Recognition of an Smr domain by a nanobody

An exposed patch of aromatic and charged side chains poses a double problem for a binder, which must cover the nonpolar surface while giving polar groups partners in place of the water they lose. The site studied here, on an Smr domain-containing protein from Alphaproteobacteria, presented a tryptophan, two histidines and a lysine on loops, beside an aspartate and an isoleucine on strands.

Target sequence: MRKLDLHDLTLEEAYDEFNEFINRAYSDNISKVEVITGKSGQIRREFPYWSENSHQIKYHEMSWHGGSFVIKIEKKF

Starting nanobody: QLQLVESGGGLVQAGGSMRLSCAASRNVFNYIIGWHRQAPGKQRELVAKISSGSTDYADSVKGRFTISRDNTKNTVYLQMNSLKVEDTAVYYCAAFDLRDREDYWGQGTQVTVSS

This is the structural model for those sequences.
């Protein structure tokens, strides 16, 4: 599963990296990806809003450890 | 590679107690450690997790199960009290740390609670 690690980035950097990663996964027809945010902090708090506002994301779920999210990518037609 | 080995499972009567151990191949102080279980025909579920400074439990085991760790032995424990037949499952230890970016899983230990 493709992974993106955002936990050490600034919020602005993380948002840009997130969007690029999701767009690339969508273009490559990748069905699921993981995004590492850490368990706390501003990226962790903002991530659900970023995911919910992306047209390329079907849904997200927090991992059992709480330090990442697993994301279902929409199919490209 | 982090290796995790569970032990302490077996057969126990309902109402009884059992302690599971998860031995790690190296220090896991900075890891998030979780006990999961999978009953026949069901999805694996998180039972308890421990990190630096917090613990969390599934509602079905709160007040009955306690997760703890001994960092001098690189070992994490699950104390299970007031066991019920529905606690019957294979119990798995898992570990995660941001630096490794991987989930590590043990092979599991069977717990069977008889009435």
């Amino acid at each position: 599963m493709r992974k993106l690690d955002l936990h050490d980035l600034t919020l602005e950097e993380a948002y840009d990296e997130f969007n690029e990663f999701i767009n690339r996964a969508y273009s490559d027809n990748i069905s699921k990806v993981e995004v590492i945010t850490g368990k706390s902090g501003q990226i962790r708090r903002e991530f659900p809003y970023w995911s919910e506002n992306s047209h390329q994301i079907k849904y997200h779920e927090m991992s059992w450890h709480g330090g990442s999210f697993v994301i279902k990518i929409e199919k490209k037609f | 590679q982090l290796q995790l080995v569970e032990s302490g499972g077996g057969l126990v009567q309902a109402g009884g107690s059992m302690r599971l151990s998860c031995a790690a191949s190296r220090n896991v102080f900075n890891y998030i450690i979780g006990w999961h279980r999978q009953a026949p025909g069901k999805q694996r579920e998180l039972v308890a997790k421990i990190s630096s400074g917090s613990t969390d439990y599934a509602d079905s085991v709160k007040g009955r199960f306690t997760i703890s760790r001994d960092n001098t032995k690189n070992t994490v424990y699950l104390q299970m009290n007031s066991l019920k037949v529905e606690d019957t499952a294979v119990y798995y230890c898992a570990a995660f740390d941001l630096r490794d970016r991987e989930d590590y899983w043990g092979q599991g230990t069977q717990v069977t609670v008889s009435s």

Residues were numbered sequentially along each chain, without an antibody numbering scheme. All structures and effects on binding were computed from predicted interfaces, and none was measured.

In the starting model, binder residues I32, H36, A94 and F96 surrounded the target's W64, while D103 hydrogen-bonded to that tryptophan and K49 to its backbone. Binder S51 hydrogen-bonded to target K39, and binder R101 formed a salt bridge with target D5. Each variant was made from, and compared with, the best design so far, called the reference.

Variant 1. F96W with D103E, both in CDR3, was favored by the calculation. The tryptophan kept the phenylalanine's contacts with target W64 and H65, reached G67 and added a hydrogen bond to H65, which a phenyl ring cannot offer. The longer glutamate kept the hydrogen bond to target W64 and also touched H65. Either edit could have helped, and both entered the reference.

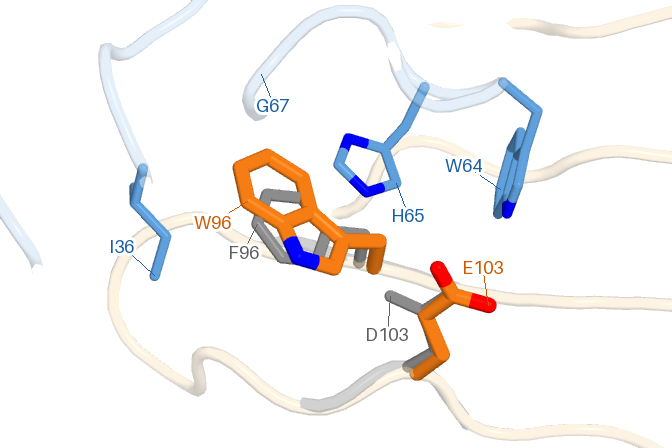
F96W and D103E beside target I36, W64, H65 and G67, with old side chains gray, new ones orange and target residues blue. Dashes in these pictures mark polar contacts in a single prediction; the description keeps to bonds found in a majority of the models.

Variant 2. The CDR1 edits I32L and G34I were strongly disfavored. I32 had rested against target K39, W64 and H65, while G34 had only grazed W64. The variant could not be placed reliably, so its contacts were unknown. A branched side chain in place of glycine may have crowded the target's tryptophan.

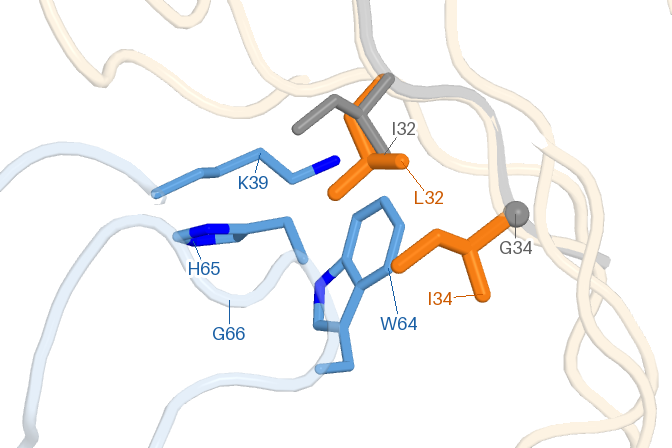
I32L and G34I laid onto the reference pose, with target K39, W64 and H65.

Variant 3. A94Y with E103V, in CDR3, was also strongly disfavored and gave no dependable model of the complex. The small A94 had lain against target W64, where a tyrosine might not fit, and valine could not reproduce the glutamate's hydrogen bond to that same residue. The reference stood.

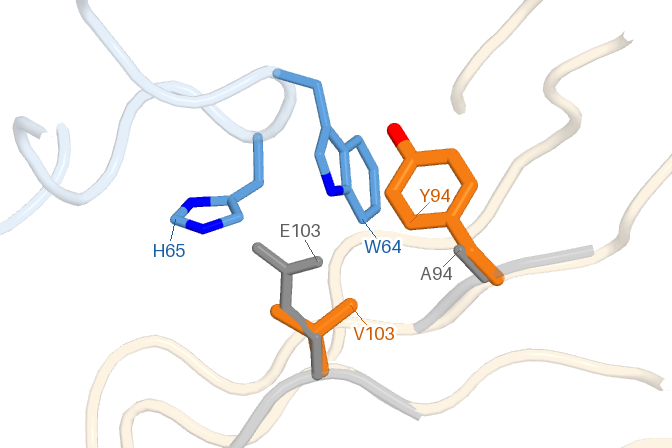
A94Y and E103V laid onto the reference pose, with target W64 and H65.

Variant 4. With I32Y and G34Y in CDR1, the design was heavily disfavored by the calculation. No trustworthy pose emerged. Two aromatic rings probably needed more room beside target W64 than isoleucine and glycine had occupied.

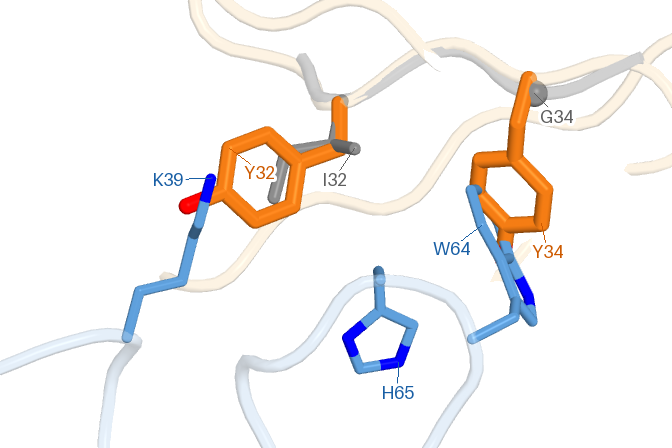
I32Y and G34Y laid onto the reference pose, with target K39, W64 and H65.

Variant 5. The CDR3 pair W96F and R101G was disfavored. Phenylalanine still met target W64, H65 and G67 but lacked the hydrogen bond to H65. Glycine kept a backbone hydrogen bond to target K3 while giving up the arginine's salt bridge to D5 and contact with I36. Binder L98 also lost touch with target H7. This comparison could not apportion the cost.

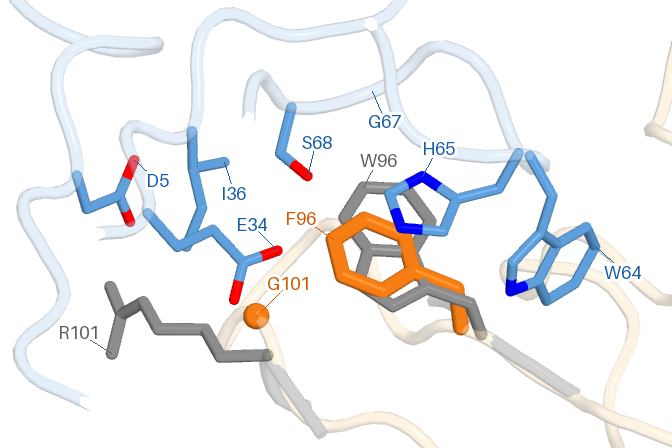
W96F and R101G, with target D5, I36, W64, H65 and G67.

Variant 6. S51D in CDR2 with L98D in CDR3 was strongly favored by the calculation. In the reference, S51 had only brushed target K39, whereas D51 formed a salt bridge with it. L98 had leaned on target H7, whereas D98 lay against G38 and K39 and hydrogen-bonded to the K39 backbone. Together the aspartates appeared to satisfy both the charge and the main chain of this lysine, and both were carried forward.

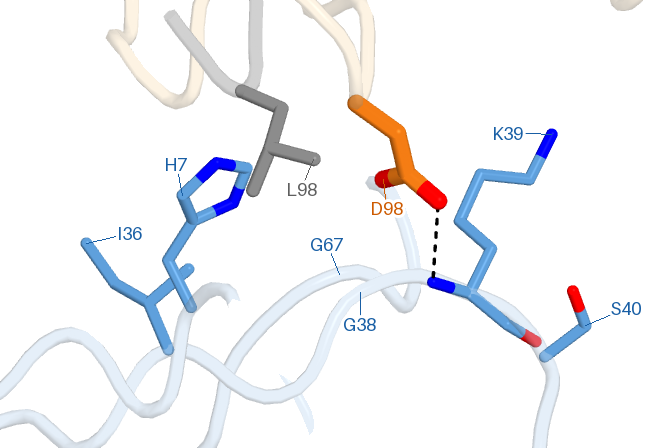
L98D, with target H7, G38, K39 and S40.

Variant 7. W96F and R101G, repeated on the new reference, were strongly disfavored. The smaller ring no longer reached target I36, which W96 had come to touch. Glycine lost the salt bridge to target D5 and only skimmed H7 and I36. Binder E103 also let go of target H65. A new backbone hydrogen bond from binder R99 to target H7 evidently did not compensate, perhaps because both edits withdrew cover from I36.

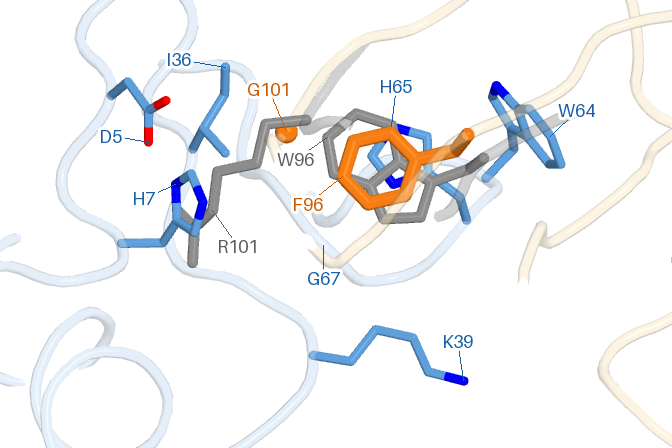
W96F and R101G, with target D5, H7, I36, W64 and H65.

Variant 8. I32V in CDR1 with D100T in CDR3 was favored and became the reference. Valine touched target K39, W64 and H65 as isoleucine had, and neither residue at position 100 made a lasting contact. Binder E103 lost its hydrogen bond and packing with target H65. The contacts did not explain the gain.

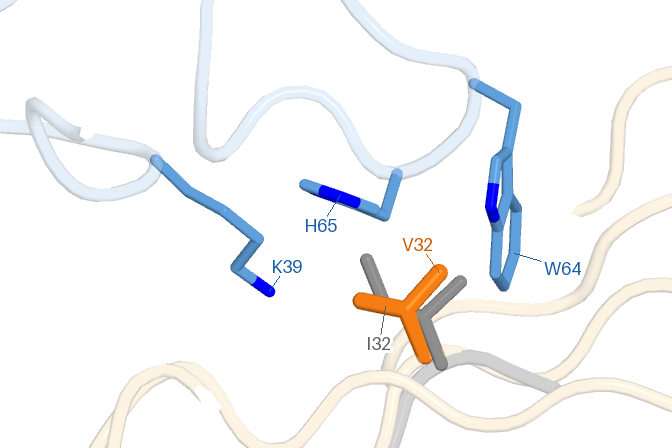
I32V, with target K39, W64 and H65.

Variant 9. G34Q in CDR1 with D51K in CDR2 was sharply disfavored by the calculation, and no reliable pose was found. Lysine replaced the salt-bridge partner of target K39 with a like charge, and glutamine added bulk near target W64. Repulsion, crowding or both may have been responsible.

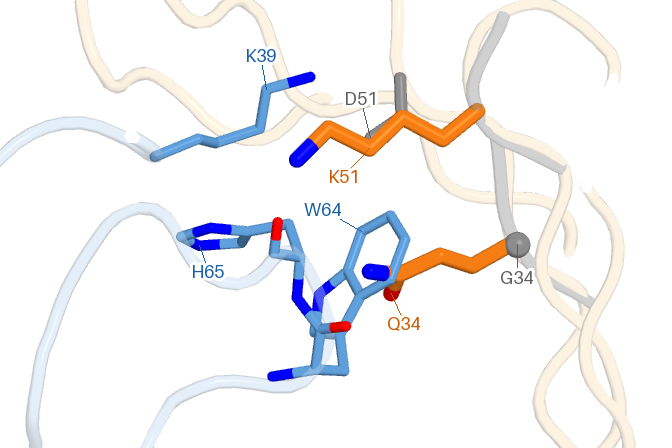
G34Q and D51K laid onto the reference pose, with target K39, W64 and H65.

Variant 10. I33V in CDR1 with R101S in CDR3 was neither favored nor disfavored, so the reference was kept. Position 33 remained at the fringe of target W64. Serine lost the salt bridge but hydrogen-bonded to target D5 and H7 and still touched I36, while the backbone of binder R99 bonded to H7. These bonds may have stood in for the ion pair.

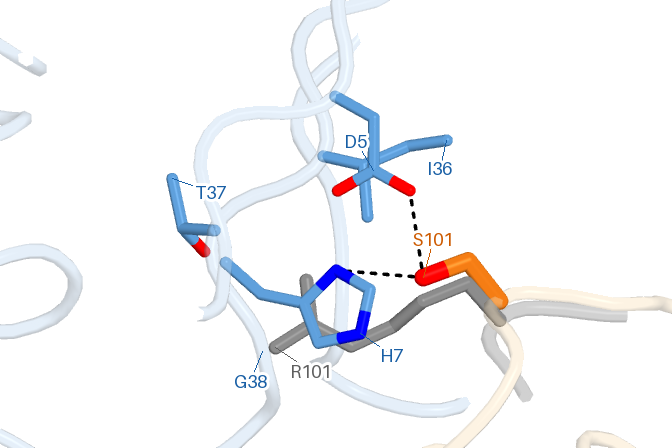
R101S, with target D5, H7 and I36.

Variant 11. R101G with E102K, in CDR3, left the prediction about level. Glycine gave up nearly all the arginine's contacts, the backbone of binder R99 again bonded to target H7, and position 102 had no stable contact before or after. The salt bridge to target D5 thus seemed dispensable here, which cast suspicion on W96F in variants 5 and 7.

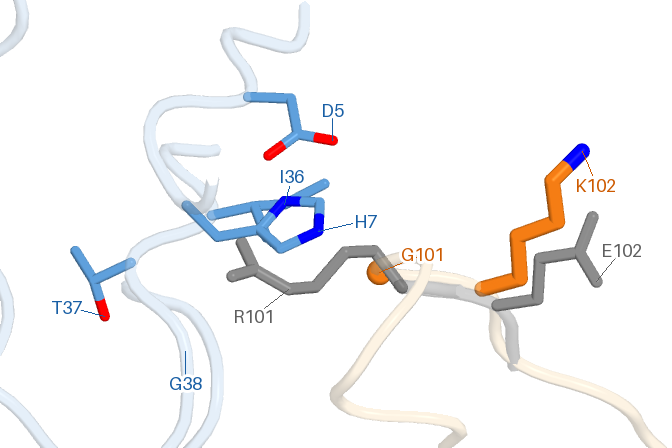
R101G and E102K, with target D5, H7 and I36.

Variant 12. I33V in CDR1 with D56T in CDR2 made no appreciable difference to the calculation. Either side chain at position 33 scarcely met target W64, and position 56 never engaged the target steadily, so there was probably little to gain or lose.

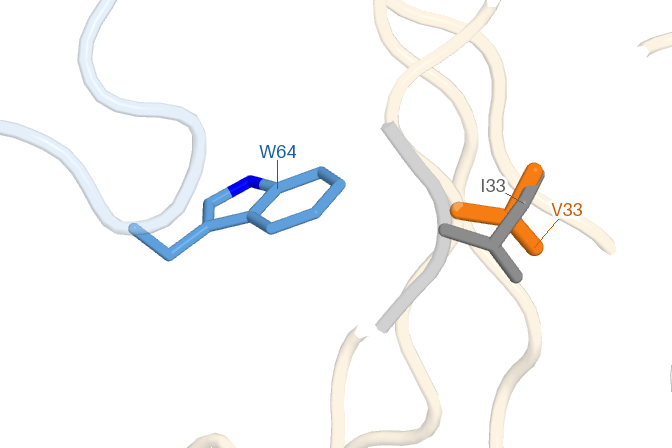
I33V, with target W64.

Variant 13. G34A in CDR1 with R101P in CDR3 was disfavored. The new methyl group pressed on target W64, and binder E103 exchanged its hydrogen bond to W64 for one to H65. Proline kept contact with target H7 and I36 but lost D5. Since that loss had been tolerated before, crowding at position 34 or a constrained CDR3 backbone seemed the likelier cause.

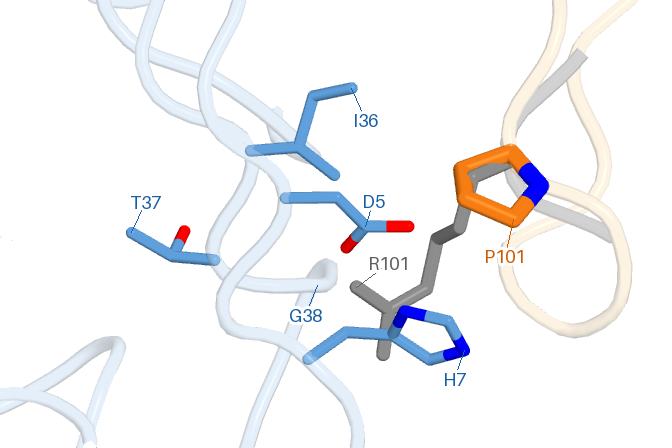
R101P, with target D5, H7 and I36.

Variant 14. The CDR3 edits D98E and R101H were disfavored by the calculation. Glutamate gained a salt bridge to target K39 but lost the hydrogen bond to its backbone and the contact with G38. Histidine replaced the salt bridge to target D5 with a hydrogen bond, and binder W96 left target I36 while bonding to H65. The shorter aspartate may have suited the target's main chain better, although its role was not isolated.

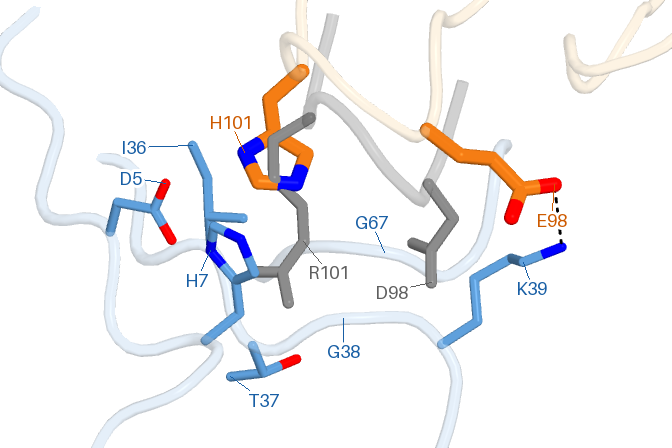
D98E and R101H, with target D5, H7, I36, G38 and K39.

Variant 15. I33V with R101G came out about even with the reference. Valine stayed marginal to target W64, glycine retained only a faint contact with I36, and the backbone bond from binder R99 to target H7 reappeared. Once more, a design with W96 tolerated losing the arginine.

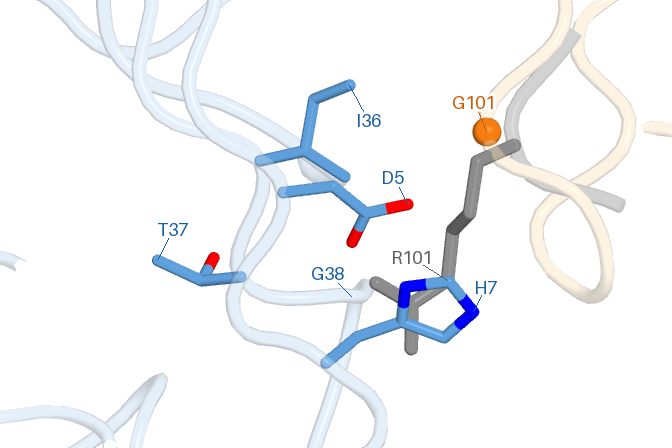
R101G, with target D5, H7 and I36.

Variant 16. W96F and D98L, which restored two starting residues in CDR3, were strongly disfavored. Phenylalanine fell short of target I36. Leucine still touched target K39 but lost G38 and the hydrogen bond to the K39 backbone. With R101 still present, the result suggested that positions 96 and 98, singly or together, mattered more than the arginine.

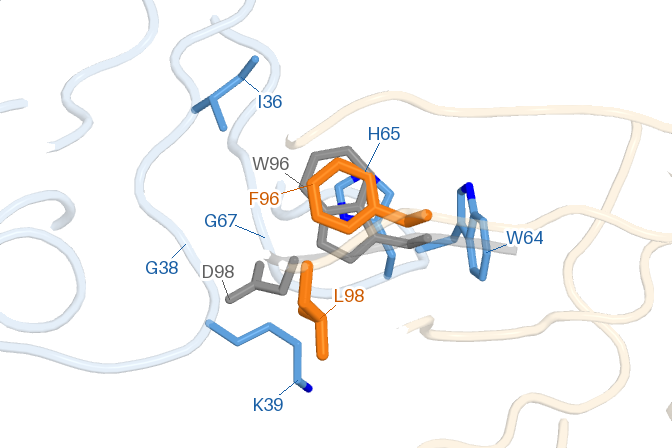
W96F and D98L, with target I36, G38, K39, W64 and H65.

Variant 17. V32N in CDR1 with R101K in CDR3 was disfavored by the calculation. Asparagine hydrogen-bonded to target K39 but lost H65, and the salt bridge from binder D51 to K39 disappeared. The new lysine kept contact with target H7, I36 and G38 but not D5. A polar residue at position 32 may have competed with D51 for the target's lysine.

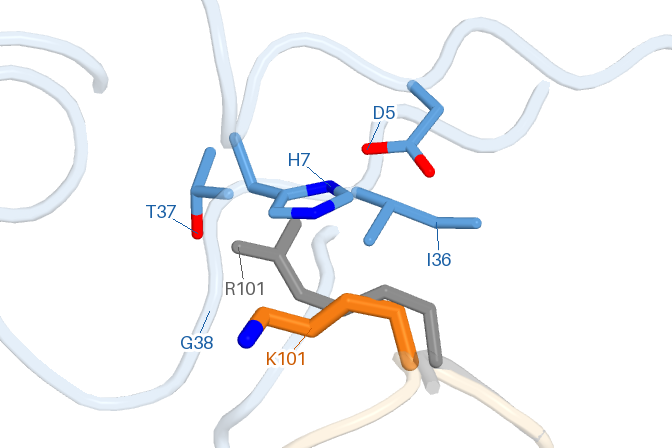
R101K, with target D5, H7, I36 and G38.

The best design was variant 8, which carried I32V, S51D, F96W, L98D, D100T and D103E. The calculation strongly favored it over the starting nanobody and modelled its interface with confidence.

Final sequence: QLQLVESGGGLVQAGGSMRLSCAASRNVFNYVIGWHRQAPGKQRELVAKIDSGSTDYADSVKGRFTISRDNTKNTVYLQMNSLKVEDTAVYYCAAWDDRTREEYWGQGTQVTVSS

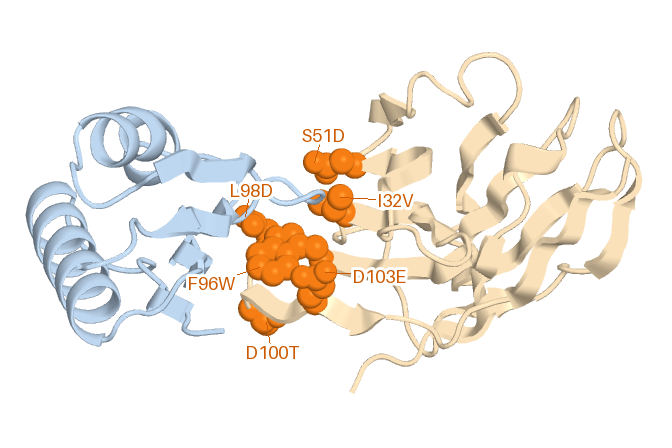
The final complex, with the target pale blue, the binder pale orange and the side chains that differ from the start as orange spheres.

The predictions favored a close enclosure of target W64, formed by binder V32, H36, L46, A94 and W96, with hydrogen bonds from E103 and, to its backbone, from K49. Tryptophan was preferred at position 96, where it spanned target I36, W64, H65 and G67, and a compact nonpolar residue at position 32. Around target K39 they favored aspartates, one at position 51 for the charge and one at position 98 for the backbone. Position 101 accepted serine or glycine despite the arginine's salt bridge, and the edits tried at positions 33, 56 and 102 appeared harmless.

Because the edits came in pairs, these assignments remained inferences. On that footing, the predictions argued against adding a side chain at binder position 34, enlarging position 94, placing a polar or aromatic residue at 32, reversing the charge at 51, shrinking the ring at 96, lengthening or removing the acid at 98, introducing proline at 101, or removing the hydrogen-bonding group at 103.